The target was an SRS domain-containing protein from Cupriavidus.

Target sequence: MLKQLGVDEGNASKTEESGIERRLAARLRQAIAVGSALEITVTLGCAAELSMFPDDAVLERCTATVRTAGQCTLVGAIWAVRHRCARGGEAVRRFSL

Starting minibinder sequence: SSEQIAKEIFRSLDTILDIIEYLNKKSGSKSKRKERKLKALERELDAIYDFVNSSDISDESKKKLRKKIKQLKEFAHSIIQ

Co-folded model of the target and the binder:
């Protein structure tokens, strides 16, 4: 009963967040598949700006891919972004692939 | 290679474009949440702009990338207004 009072905005927000998450996850899967450290890093940065970040298992996959690409300095950048998200005080939406 | 770096940046900009287009299609009304997300994407575009300027890629690719980034920022602004 109380949920009826915010349904349209609540549903729009949930649907919007889910659609953004789906797009980020798809792009991250693609970047991992092609082994692009740069695309992984940019996609994670974009996600963080939107208060979204992948779960730790995905993050380990990203890290391994970046290392295989020979971009070990970007590994530190990825974990720095994760740390900033945790310290920001806002709820961060975690996602899996 | 410098050509590969430019291609990777273009694909990254396509990711941002996809999200901007999604926000433009979702809901006919504008909201503070949508505006905040679009401004957050602008911050990411500014970071990519700085990366482009410092990258070891051709002047031609830098020019194309700068133009694309400006177009994306204009698109985001048009949705906010």
């Amino acid at each position: 009963m109380l949920k009826q009072l915010g349904v349209d905005e609540g549903n729009a927000s949930k649907t919007e967040e889910s659609g953004i998450e789906r797009r980020l996850a798809a792009r991250l899967r693609q970047a991992i598949a092609v082994g692009s450290a740069l695309e992984i890093t940019v996609t994670l940065g974009c996600a963080a700006e939107l208060s979204m970040f992948p779960d730790d298992a995905v993050l380990e996959r990203c890290t391994a891919t970046v290392r295989t690409a020979g971009q070990c300095t970007l590994v530190g950048a990825i974990w720095a972004v994760r740390h900033r998200c945790a310290r920001g005080g806002e709820a961060v939406r975690r996602f899996s692939l | 290679s410098s050509e590969q770096i430019a291609k990777e940046i273009f694909r990254s900009l396509d990711t941002i474009l996809d999200i901007i287009e999604y926000l433009n299609k979702k809901s006919g009304s504008k909201s503070k949440r949508k505006e905040r997300k679009l401004k957050a994407l602008e911050r990411e575009l500014d970071a990519i702009y700085d990366f482009v300027n410092s990258s070891d890629i051709s002047d031609e690719s830098k020019k194309k990338l700068r133009k694309k980034i400006k177009q994306l920022k204009e698109f985001a602004h048009s949705i906010i207004q």

Every structure described here, and every gain, loss or lack of change in binding, was computed rather than measured.

## Design 1: T15D

With T15D engineered into the binder, the target was predicted to find it a far looser partner. T15, on the binder's first helix, had rested against target R27. Aspartate kept that contact and added a salt bridge, but also put a negative charge near target E39. Repulsion and the cost of stripping water from a carboxylate may have outweighed the bridge. The starting sequence remained the running best.

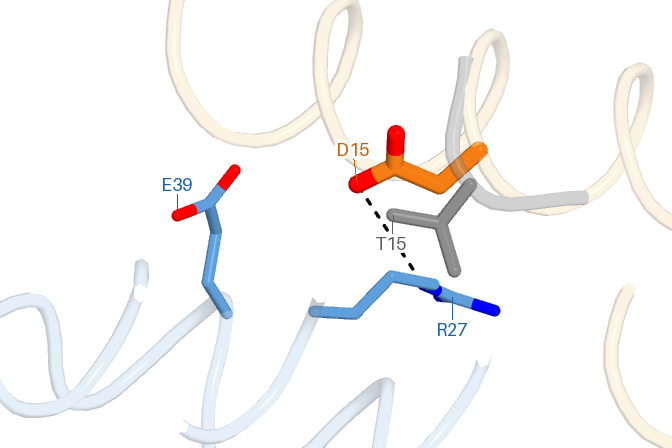
T15D beside target R27 and E39, with the old side chain in gray, the new one in orange and target residues in blue. Only one of the repeated predictions is pictured each time, with dashes for its possible hydrogen bonds; the text follows the consensus of the predictions, so the two can differ.

## Design 2: R11Y

Predicted binding by the R11Y variant trailed that of the running best. R11, on the binder's first helix, had both lain against target E39 and formed a salt bridge with it. Tyrosine preserved the contact without the charge pairing, which suggested that the positive charge mattered. R11 stayed.

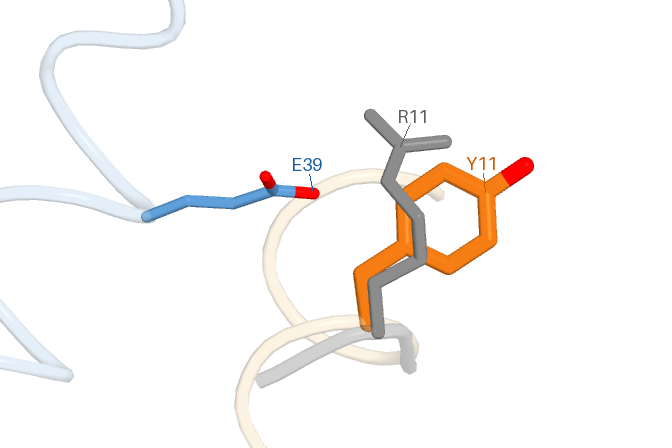
R11Y beside target E39.

## Design 3: Y22I

Introducing Y22I brought a decline in computed binding. Y22, late in the binder's first helix, had hydrogen-bonded to the backbone of target T15 and touched target E16, G19, I20 and R23. Isoleucine, shorter and without a hydroxyl, lost the hydrogen bond and the reach to R23. Those losses probably explained the result, and tyrosine was retained.

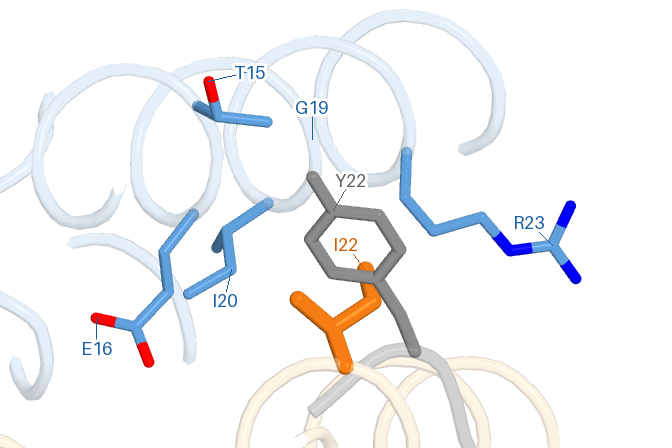
Y22I with target T15, E16, G19, I20 and R23.

## Design 4: K34Y

K34Y seemed to leave predicted affinity essentially intact. K34, on the binder's second helix, had only grazed target E16, whereas tyrosine settled against it. Nearby, binder K37 lost its salt bridge to target E17, so gains and losses may have cancelled. The replacement was not kept.

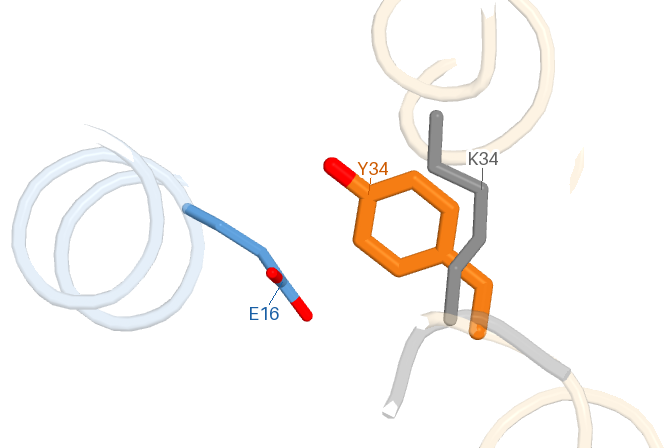
K34Y next to target E16.

## Design 5: K34S

The K34S variant was much the same as the running best in modelled binding. Serine made a hydrogen bond to target E16, to no evident benefit. With lysine, tyrosine and serine performing alike, binder position 34 appeared to contribute little, and it remained lysine.

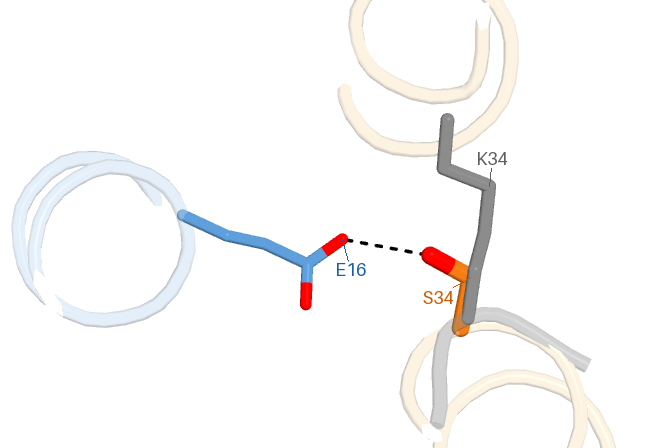
K34S next to target E16.

## Design 6: K26R

Introduced into the binder, K26R was a predicted improvement for binding. K26, in the loop after the binder's first helix, had touched target T15. Arginine instead formed a salt bridge with target E17, and the binder shifted on the target. Binder T15 gained contacts with target T43 and C46, while binder Y22 lost its hydrogen bond to the target backbone. The benefit could have come from the bridge, the new seating or both. This design became the running best.

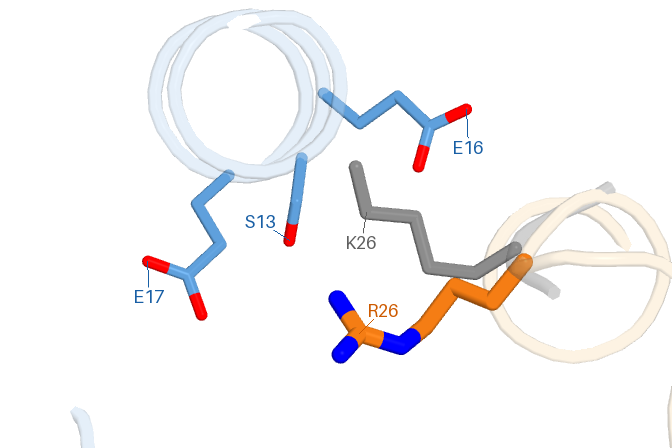
K26R with target S13, E16 and E17, the old binder overlaid on the new pose.

## Design 7: I19R/F51Y

Once I19R/F51Y was built in, the target was expected to find the binder a looser partner. I19, on the binder's first helix, had covered a hydrophobic patch formed by target I20, L24, C46 and L50. Arginine kept only C46 from that patch and paired with target E49 as the pose shifted. On the second helix, tyrosine met target L38 just as F51 had. Lost hydrophobic contact was a plausible cause, although neither replacement was tested alone. Both were dropped.

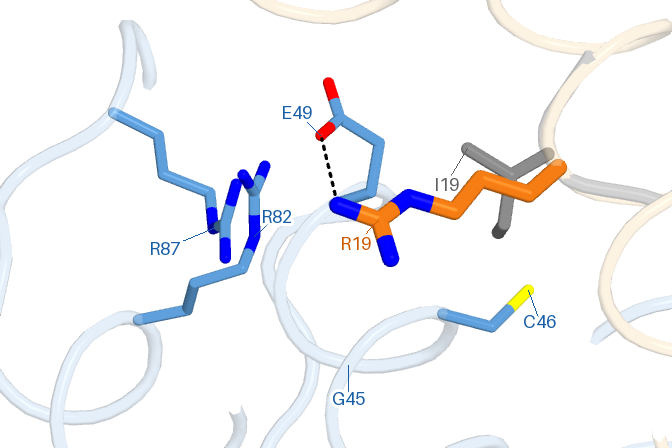
I19R with target G45, C46, E49, R82 and R87, the old binder overlaid on the new pose.

## Design 8: I16V/A47I

Computed binding by the I16V/A47I variant surpassed that of the running best. On the binder's first helix, I16 had pressed against target V42, while the smaller valine only brushed V42 and C46. On the second, A47 had made no lasting contact, while isoleucine reached target T41. Binder S12 also gained contact with target L38. Trimming one helix and filling out the other may have improved the fit, but the credit could not be divided. Both replacements joined K26R in the running best.

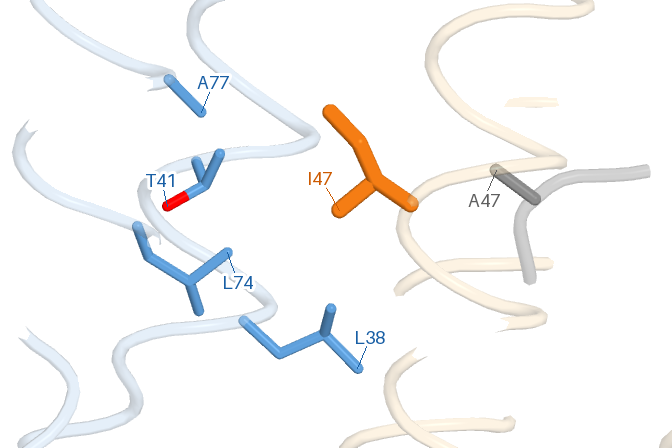
A47I with target L38, T41, L74 and A77.

## Design 9: D50N

Introducing D50N produced no clear shift in predicted binding. Neither aspartate nor asparagine at this position on the binder's second helix made sustained contact with the target, so removing the charge presumably had little to act on. D50 was retained.

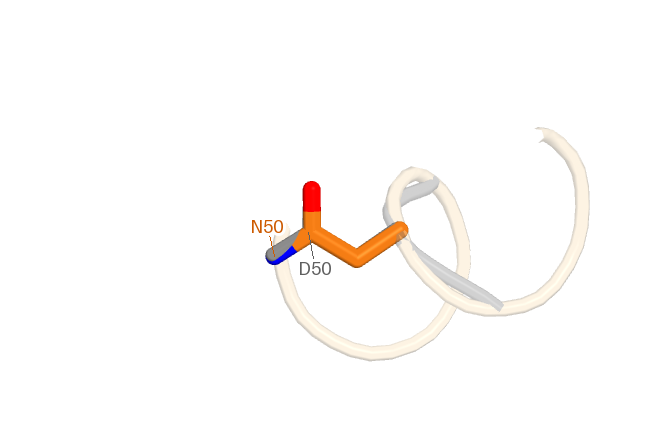
D50N, with no target residue near enough to be drawn.

## Design 10: T15D/R26H

T15D/R26H appeared to leave modelled affinity about where it was. Binder T15 had hydrogen-bonded to target R27 and touched C46; aspartate made a salt bridge with R27 and touched target L24. In the loop, histidine traded the bridge to target E17 for a hydrogen bond to E16 and contact with S13.

T15D alone had been very costly, but this time the aspartate was not close to target E39. The intervening replacements or R26H itself could have made the difference. The pair was not carried forward.

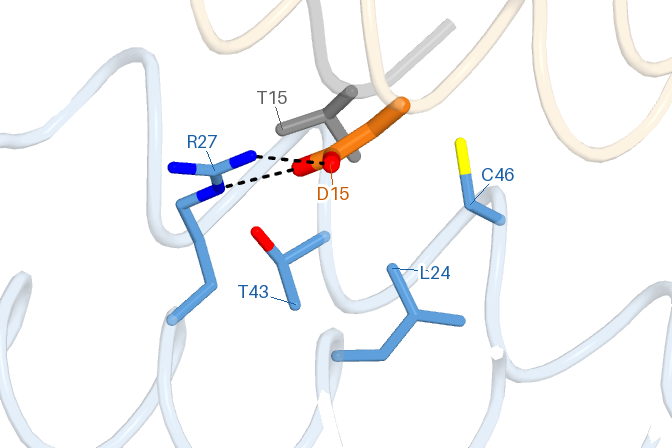
T15D with target L24, R27, T43 and C46.

## Design 11: I19V

The I19V variant was predicted to be a stronger binder than the running best. Binder I19 had been touching target I20, L24 and C46, whereas valine sat against C46 and L50. Binder T15 regained target T43 and binder D18 again lay against target R23, although binder R26 lost its bridge to target E17. A smaller side chain that was still hydrophobic may have let the first helix settle more favorably. I19V entered the running best.

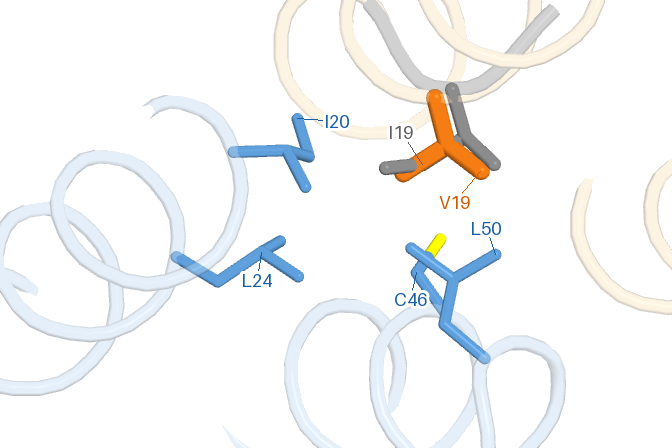
I19V with target I20, L24, C46 and L50.

## Design 12: V16M/E44F

Placed in this binder, V16M/E44F was a large setback for computed binding. Methionine made fuller contact with target V42 than valine had, and phenylalanine, on the second helix, lay against target G45 as glutamate had. However, binder T15 lost target C46 and binder F51 lost target Q71. The added bulk may have disturbed the fit, though neither replacement could be blamed individually. Both were discarded.

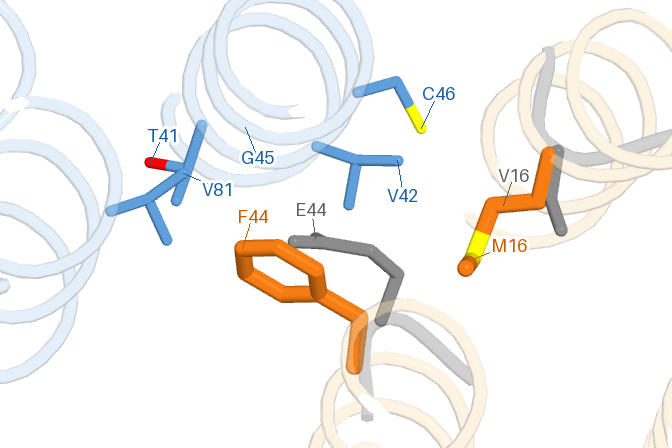
V16M/E44F with target T41, V42, G45, C46 and V81.

## Design 13: A40E

With A40E engineered in, the binder was predicted to be a looser partner for the target. A40, on the binder's second helix, had sat against target E49. Glutamate kept that contact but set one negative charge beside another, making repulsion the likely explanation. Alanine stayed.

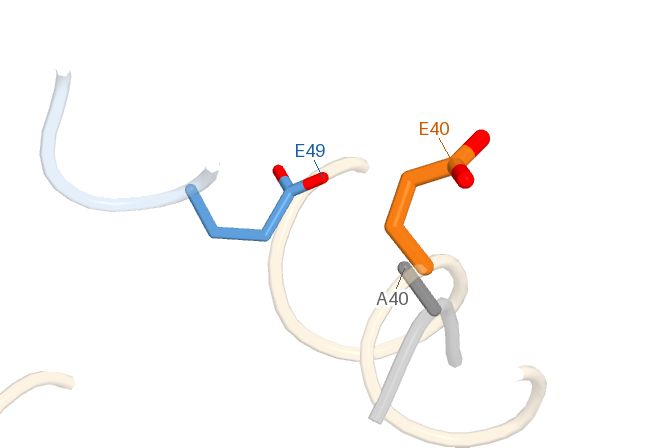
A40E beside target E49.

## Design 14: I48V

Modelled binding by the I48V variant resembled that of the running best. I48, on the binder's second helix, had leaned on target V42, while valine only skimmed L38 and V42. New contacts from binder L41 to target E49 and from binder E44 to target C46 may have compensated. I48 was retained.

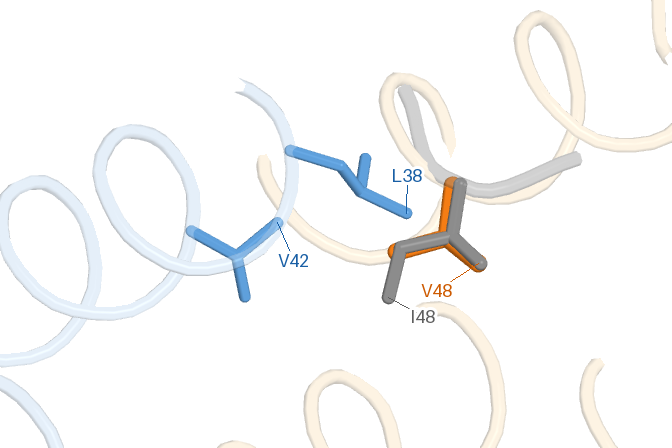
I48V with target L38 and V42.

## Design 15: E44D

Introducing E44D gave a steep decline in predicted binding. Binder E44 had lain against target G45. Aspartate, shorter by a methylene, lost that contact and left its charge near target E49. Binder S12 and F51 also parted from target L38 and Q71, respectively. A new salt bridge between binder R33 and target E90 apparently could not offset these changes, and the replacement was rejected.

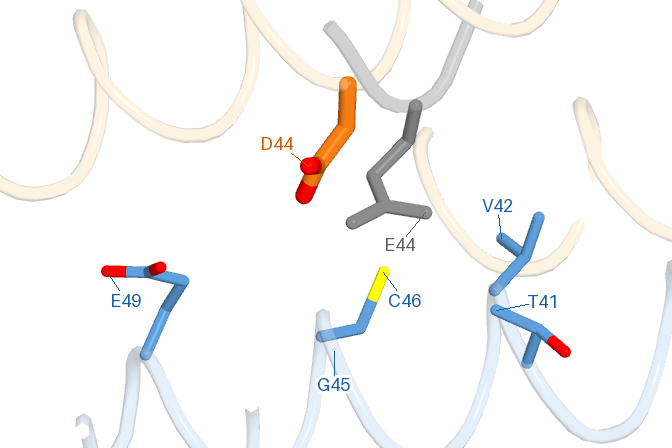
E44D with target T41, V42, G45, C46 and E49.

## Design 16: E35K

E35K seemed to leave computed affinity largely unchanged. The replacement reversed a charge on the binder's second helix, but neither side chain engaged the target consistently, which probably explained the tolerance. It was not adopted.

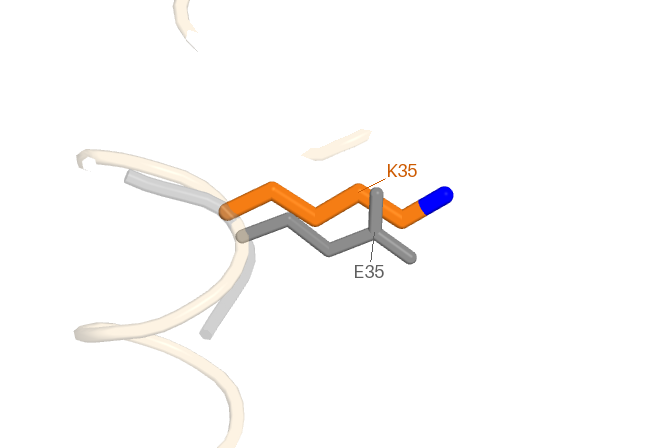
E35K, with no target residue near enough to be drawn.

## The overall best design

The best design was design 11, which carried I16V/I19V/K26R/A47I. It was predicted to bind far better than the starting minibinder, and its interface was modelled with confidence.

Final sequence: SSEQIAKEIFRSLDTVLDVIEYLNKRSGSKSKRKERKLKALERELDIIYDFVNSSDISDESKKKLRKKIKQLKEFAHSIIQ

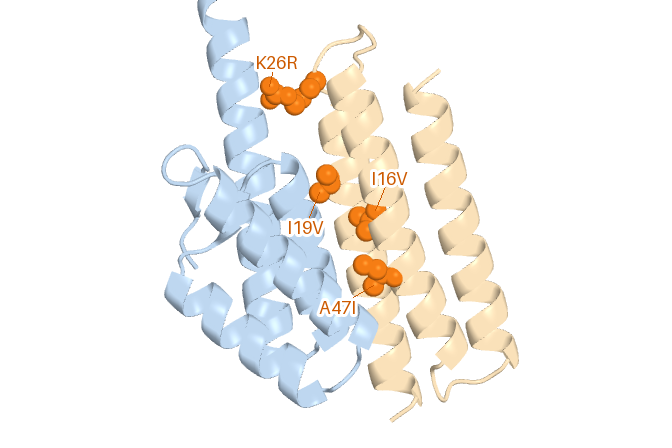
The whole final complex, with the target in pale blue, the binder in pale orange and the side chains of I16V/I19V/K26R/A47I as orange spheres.

## What the predictions favored

The predictions favored a closely fitted hydrophobic center. Binder V19 met target C46 and L50, and binder L41 also touched C46. Further along, binder I47 ended up against target T73, I48 against target V42, and F51 against target L38 and Q71. Valine did better than isoleucine at binder position 19 and about as well at 48, while the smaller V16 and larger I47 were supported only as a pair.

Around that center, they favored complementary polar groups. Binder R11 paired with target E39, and binder D18 with target R23 and R27. Binder E8 and T15 hydrogen-bonded to target S36 and R27, respectively. Tyrosine was preferred to isoleucine at binder position 22, where it finally spanned target E16, E17, I20 and L50. Arginine was preferred to lysine at binder position 26, although it ended up hydrogen-bonded to target S13, so its earlier salt bridge did not appear essential.

The predictions argued against removing the positive charge at binder position 11, shortening E44, or placing acidic side chains near target E39 or E49 from binder positions 15 and 40. They also disfavored I19R/F51Y and the bulky V16M/E44F, while the replacements tried at binder positions 34, 35 and 50 made little difference. A new salt bridge was no guarantee of better predicted binding when it came with a nearby like charge or with lost packing.